# Minibinder design against a molybdate transport regulator

The target is a molybdate transport system regulatory protein from Bacteroidota, and the sequence used may be a single domain of it.

Target sequence: MENLKIEGYIWLETTNGLKIGRGRAKLLNCIDKTGSIAAAAREIGIPYRKAWGMVKEMNEFSNTALVFKNLGGKNGGGAFLTKEGKKIVEKYKKINGQFILFKSNTL

Starting binder, 66 residues: QELNKDDVVIEDIDDESTDNYYPESVTYNSDGTYTVTYYKPDDEKRTATGYAEEDEDGPYVITIKN

Co-folded model of the target and the binder:
Amino acid sequence: MENLKIEGYIWLETTNGLKIGRGRAKLLNCIDKTGSIAAAAREIGIPYRKAWGMVKEMNEFSNTALVFKNLGGKNGGGAFLTKEGKKIVEKYKKINGQFILFKSNTL
Amino acid sequence: QELNKDDVVIEDIDDESTDNYYPESVTYNSDGTYTVTYYKPDDEKRTATGYAEEDEDGPYVITIKN
Repeated sequence: MENLKIEGYIWLETTNGLKIGRGRAKLLNCIDKTGSIAAAAREIGIPYRKAWGMVKEMNEFSNTALVFKNLGGKNGGGAFLTKEGKKIVEKYKKINGQFILFKSNTL
Repeated sequence: QELNKDDVVIEDIDDESTDNYYPESVTYNSDGTYTVTYYKPDDEKRTATGYAEEDEDGPYVITIKN
């Protein structure tokens, strides 16, 4: 008997058309964990300038910024998720988890 | 002026590719330079000093020489 599997990928899309898939969600989650775009990029293993550009794009194409940075201070400040950024990460994790369960239901 | 480390990109005169320089801290010095600490993928913490240039559309670029 032939075994069939459902395959696919999901993303969330903001009102302005920004797509938040696995890569952007992972970056946001790691910024939340580390408090730094540079530390998050290093942990993920992507170039720092790429991560920096991803954050800039996400903020520009969202109605509400997803990441904010403190102004300078001790050790050069930090980067943090806004309430909207945290909500998007939580929603992506939930919906992606449900999609994985859906795919696990063999036809 | 004080800078956020996540607004800084490090460029090294002696290294053709600096995308893997990960700033950890940035400190403004009284002589107008900035001292940065950073990591490369080998997890060794490094320190260098340089001047910052602001790009209107991008991050501050601190040029160092190793």

The site spans a helical face of the target, including A38, R42, Y48, R49 and W52, and a glycine-rich loop running from N70 to G78. The binder lays its N-terminal loop along that loop and target S36, while its strands and other loops meet the helices.

All structures and effects on binding described here are computed by a model, not measured. Each mutant is made from the best design so far, the incumbent, and compared with it.

## The glycine-rich loop and its surroundings

K5F with P59L is predicted to improve binding greatly, and this mutant becomes the incumbent. Binder K5 hydrogen-bonds to the backbone of target G76 and G77, whereas F5 lies against S36 and the stretch from N75 to G78. Glycines leave their backbone exposed, which plausibly suits a flat ring. Binder L59 rests on target W52 as the proline did, and binder D7 gains a hydrogen bond to W52. This comparison cannot divide the credit between the mutations.

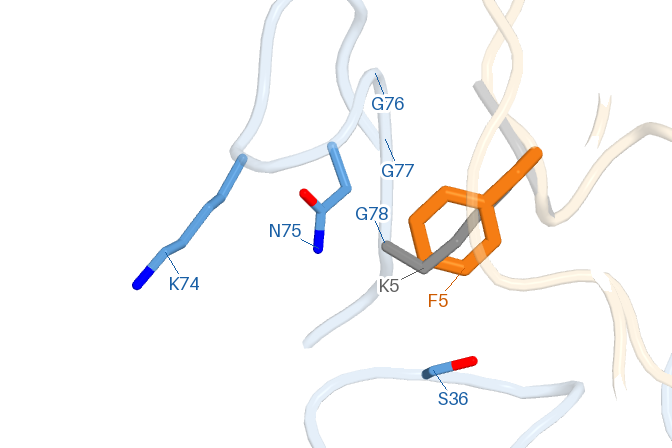
K5F beside target S36 and K74 to G78, with the old side chain gray, the new one orange and target residues blue. Dashes in these pictures mark polar contacts in a single prediction; a bond that most other predictions lack is treated as absent in the text.

F5Q is predicted to be strongly deleterious. Glutamine keeps a backbone hydrogen bond to target Y48 but gives up the ring's contacts with S36 and the loop. A flexible polar side chain appears unable to replace that broad surface.

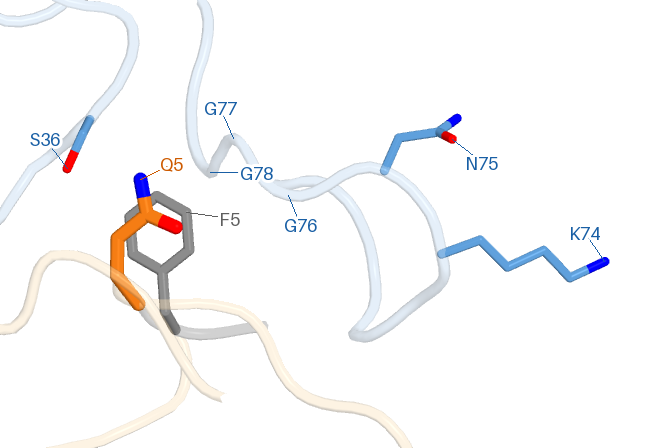
F5Q with target S36 and K74 to G78.

S25T is predicted to impair binding. Serine, in the binder's second strand, only grazes target N75, and threonine makes no consistent contact. So small a difference does not explain the result.

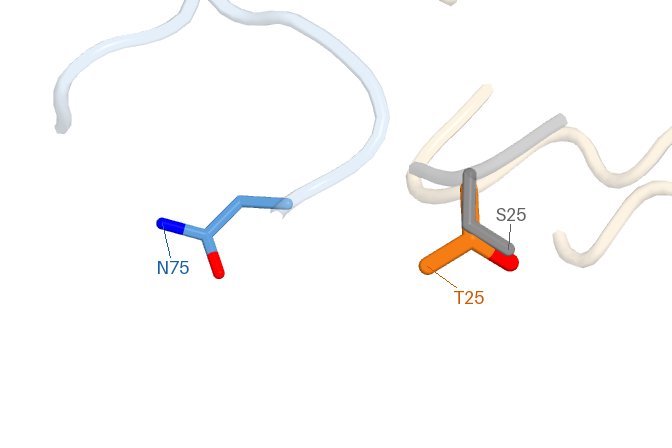
S25T beside target N75.

F5A with L59F is predicted to impair binding severely. Alanine removes the ring facing the target's glycine-rich loop, while phenylalanine adds bulk at the position facing target W52. The mutant cannot be placed reliably on the target, and either mutation could be responsible.

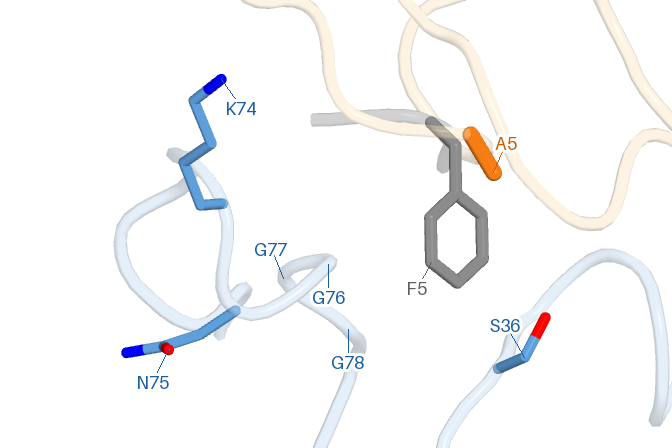
F5A with target S36 and K74 to G78.

## The helical face

Y22L is predicted to be highly deleterious. Tyrosine, in the binder's second strand, fits against target A38, A41, R42 and Y48 and hydrogen-bonds to the backbone of I46. With leucine, the binding mode becomes uncertain. Leucine has neither the ring nor the hydroxyl, so lost packing and a lost hydrogen bond may both contribute.

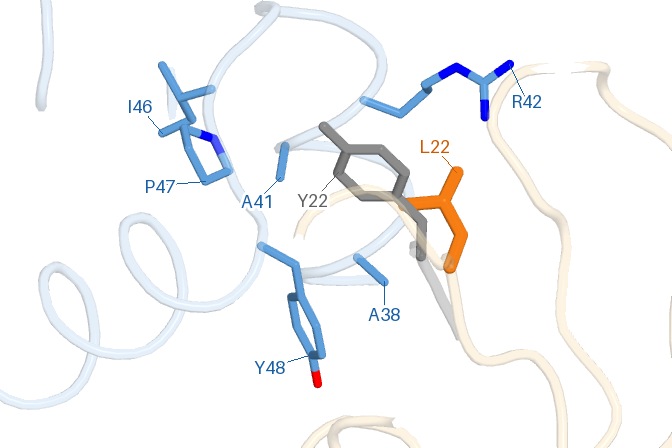
Y22L among target A38, A41, R42 and I46 to Y48.

For L59R, the prediction is a large impairment of binding. Arginine still touches target W52 from the binder's sixth strand, but binder V9 and D19 lose their packing against target Y48 and P47, respectively. A long, positive side chain may be a poor match for an aromatic surface close to target R49.

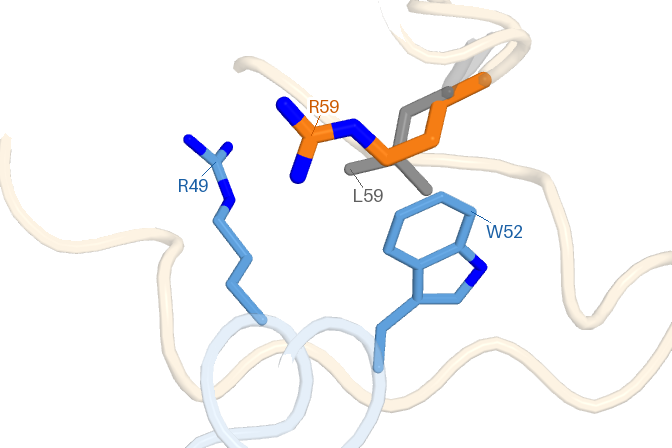
L59R beside target R49 and W52.

V9L is predicted to be beneficial and is carried forward. Both side chains reach from the binder's first strand to target Y48 and R49. The longer leucine may fit better against the ring and the aliphatic part of the arginine. The gain comes despite the loss of a salt bridge between binder E11 and target R49.

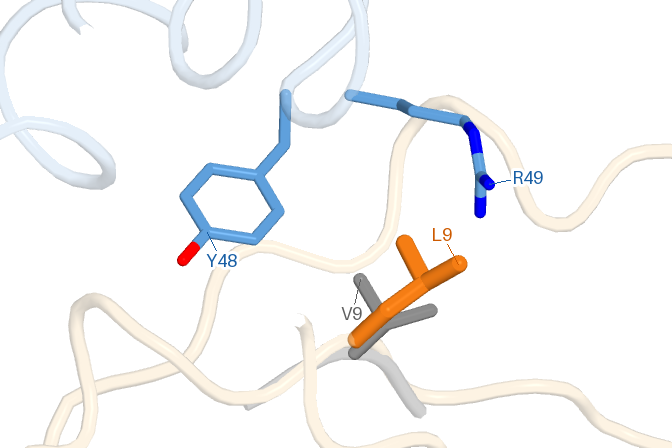
V9L beside target Y48 and R49.

## The periphery and the contacts around target Y48

K65R is predicted to be neutral, so the incumbent stays. Neither residue engages the target from this spot near the binder's C-terminus, and the charge is unchanged.

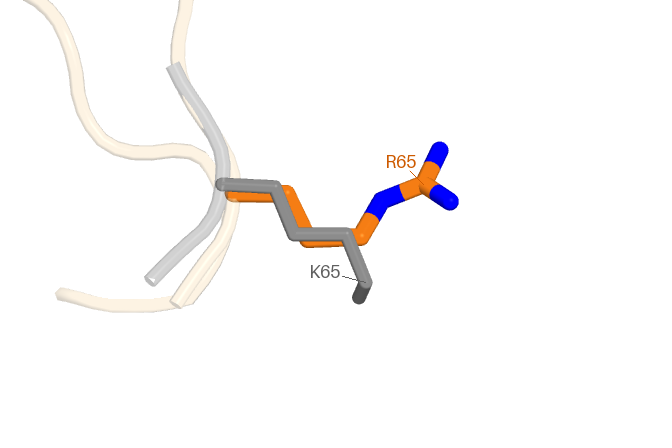
K65R, with no target residue near enough to draw.

F5Y with L9I is predicted to be deleterious. Binder Y5 still covers the target's glycine-rich loop, and I9 still meets target Y48 and R49, although the backbone of binder K40 loses a hydrogen bond to target R42. The added hydroxyl or the altered branching could fit less well, but the largely preserved contacts do not settle the cause.

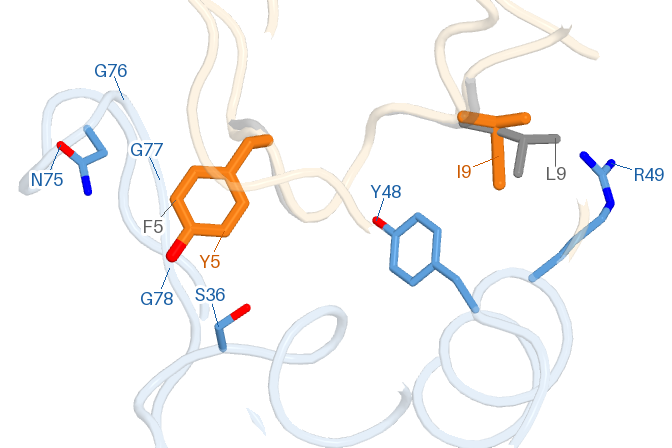
F5Y and L9I with target S36, Y48, R49 and N75 to G78.

E11Y with S17D is predicted to improve binding, and both mutations enter the incumbent. Neither binder position, 11 in the first strand or 17 in a loop, holds a lasting contact with the target before or after. Binder D57 loses its packing against target K56. The contacts leave this gain unexplained, and neither mutation can be credited alone.

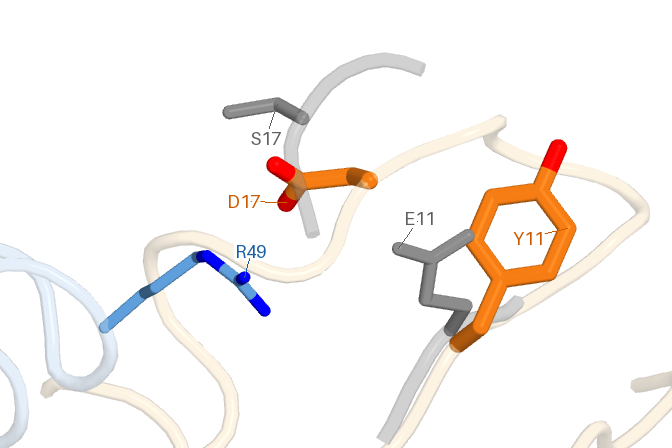
E11Y and S17D with target R49.

G58R with L59F is predicted to be strongly deleterious. Binder G58 brushes target W52, while R58 finds no regular partner. Binder F59 adds target Y48 to the leucine's contacts with R49 and W52, but binder L9 loses its hold on Y48 and R49. The larger ring may displace L9, though replacing the glycine could also be costly.

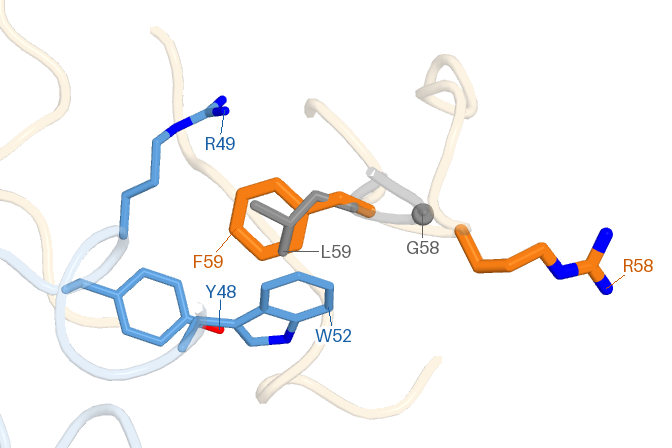
G58R and L59F with target Y48, R49 and W52.

D19V is predicted to impair binding sharply. From a binder loop, D19 sits against target P47 and forms a backbone-to-backbone hydrogen bond with Y48. The valine mutant has no dependable modelled placement. Aspartate may support the loop shape needed for that bond, or suit the start of the target helix, where negative charge is generally favorable.

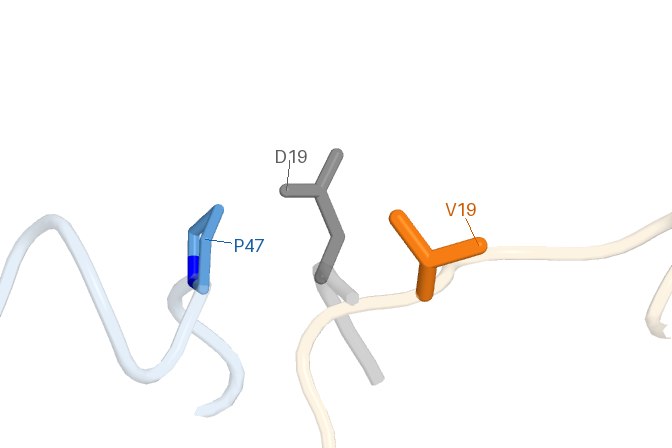
D19V near target P47, with the mutant laid onto the earlier design's pose.

## The binder's N-terminal loop

F5K with N66D is predicted to be highly deleterious. Lysine hydrogen-bonds to the backbone of target G77, but the ring's packing against S36 and the loop disappears. Binder N4 and D6 also lose packing against that loop. Binder position 66 is out of regular contact either way, which points to position 5 without isolating it.

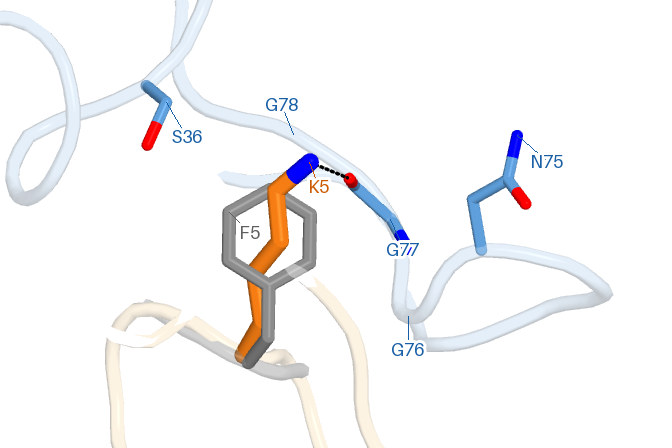
F5K with target S36 and N75 to G78.

Together, F5M and D57I are predicted to impair binding greatly. Methionine is hydrophobic but lacks the flat ring that covers the target loop. Isoleucine removes the charge through which binder D57, lying against target W52, pairs with target R49. No reliable complex emerges, so the two losses cannot be weighed separately.

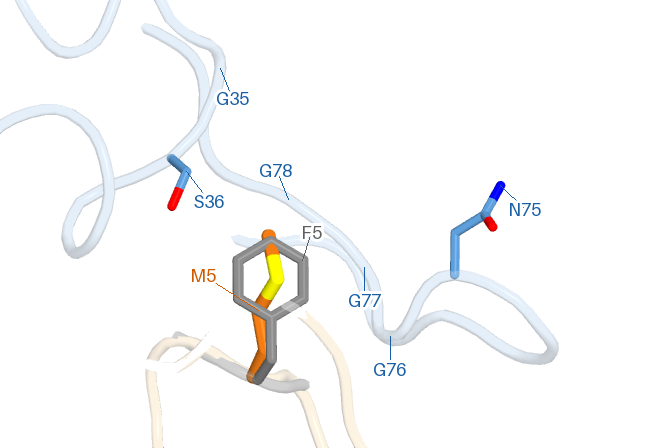
F5M with target G35, S36 and N75 to G78.

E2K is predicted to be neutral and is not retained. Binder E2 rests against target G73, while lysine only skims target L71 and G72. Tolerance of a charge reversal suggests that this edge of the interface contributes little.

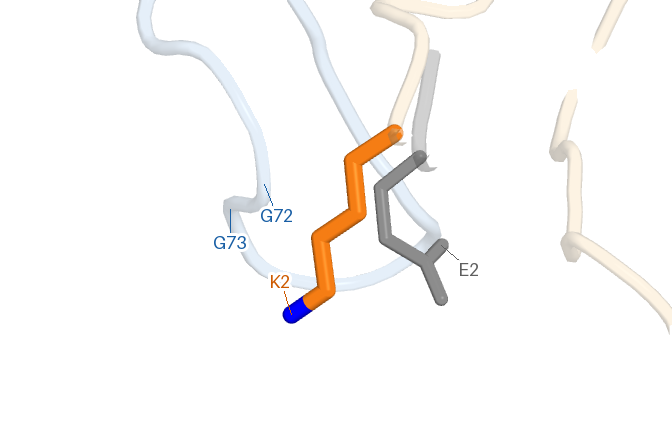
E2K beside target G72 and G73.

## Around target W52, P47 and the glycine-rich loop

G58E is predicted to be severely deleterious. Both residues make only marginal contact with target W52, but the neighboring binder residues lose their interactions with target R49: the salt bridge from D57 and the packing from L59. Glycine may permit a backbone shape that positions both, which would also fit the outcome of the mutant containing G58R.

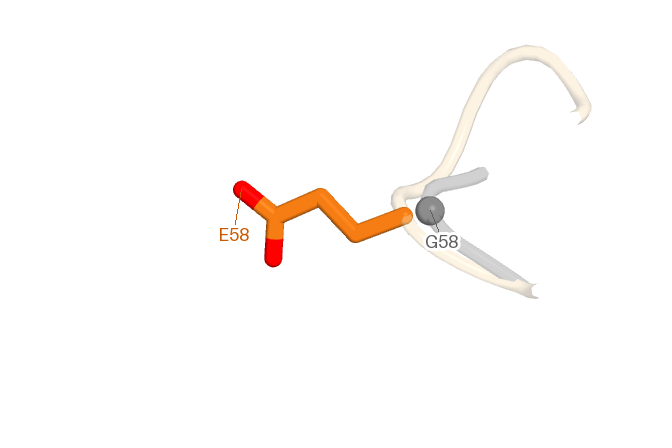
G58E, with no target residue close enough to show.

D19L is predicted to impair binding. Leucine makes only glancing contact with target P47 and Y48, and the backbone hydrogen bond to Y48 is gone. The penalty is smaller than with valine, but both results suggest that a hydrophobic side chain holds this binder loop in place less well than aspartate.

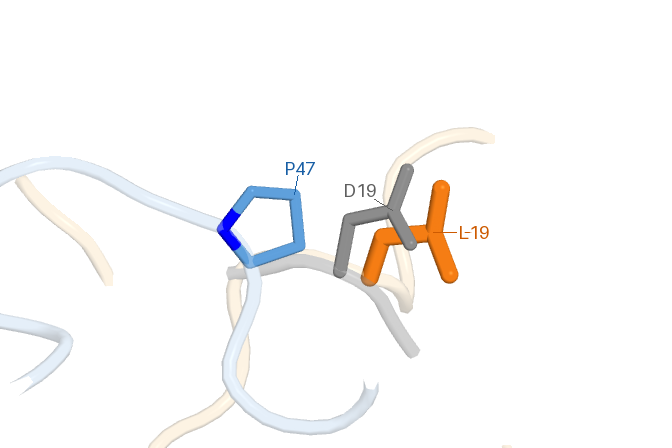
D19L beside target P47.

F5K alone is predicted to be strongly deleterious. Lysine again makes hydrogen bonds to the backbone of target G76 and G77 without covering the loop, and binder D6 and P23 lose contact with target G78 and A38, respectively. This isolates position 5: phenylalanine matters in its own right, probably both through its packing and by helping to seat other binder residues.

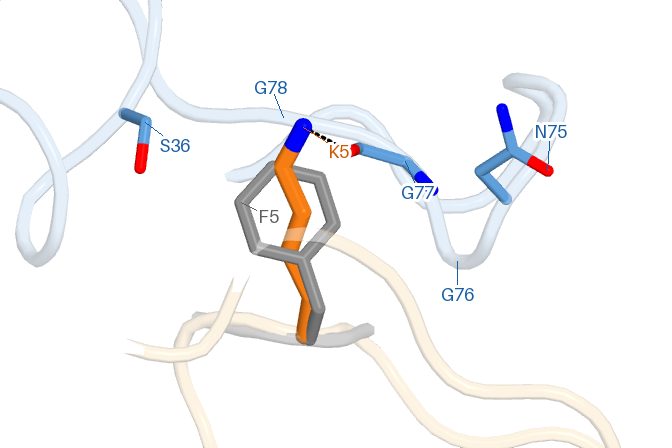
F5K alongside target S36 and N75 to G78.

Y21V is predicted to be deleterious. Either side chain in this binder loop only just reaches target Y48, but the backbone of binder D42 loses a hydrogen bond to target R42. The direct contacts explain little, and an effect on the binder's own shape is possible.

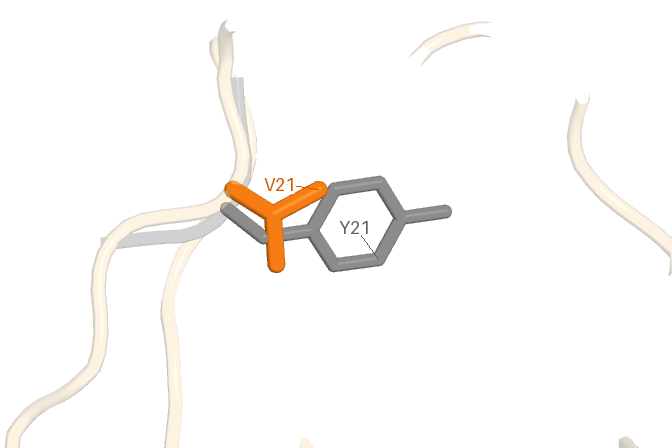
Y21V, with no target residue within drawing range.

## The assembled interface

The best design carries K5F, V9L, E11Y, S17D and P59L. It is predicted to bind far better than the starting design, and its interface is modelled with confidence.

Final sequence: QELNFDDVLIYDIDDEDTDNYYPESVTYNSDGTYTVTYYKPDDEKRTATGYAEEDEDGLYVITIKN

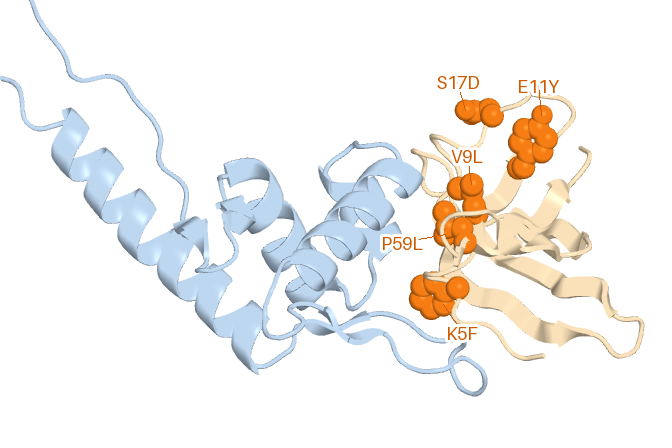
The whole final complex, with the target pale blue, the binder pale orange and side chains that differ from the start as orange spheres.

## What the target wants

The predictions favor a flat, hydrophobic ring at binder position 5, covering target S36 and G76 to G78. Phenylalanine is the best supported choice. On the helical face, they favor tyrosine at binder position 22, which combines packing with a hydrogen bond to target I46, and leucine at position 9 against target Y48 and R49. Leucine at binder position 59 suits target W52 better than arginine, although its advantage over proline is never isolated. Y11 and D17 in the binder are supported only as a pair.

Acidic binder residues surround these contacts. D19 sits at target P47 and Y48 and is preferred to both hydrophobic replacements. In the model, binder D6 hydrogen-bonds to target S36 and nearby backbone, D7 pairs with target K69, D43 with target R42, and D55 and D57 with target R49, though none of these is tested alone.

The predictions favor keeping binder G58 and Y21 despite their faint contacts, and they tolerate the substitutions tried at positions 2 and 65. They argue against lysine or glutamine at binder position 5, valine or leucine at 19, leucine at 22, threonine at 25 and arginine at 59. Phenylalanine at 59 also warrants caution, since it appears only in double mutants predicted to impair binding.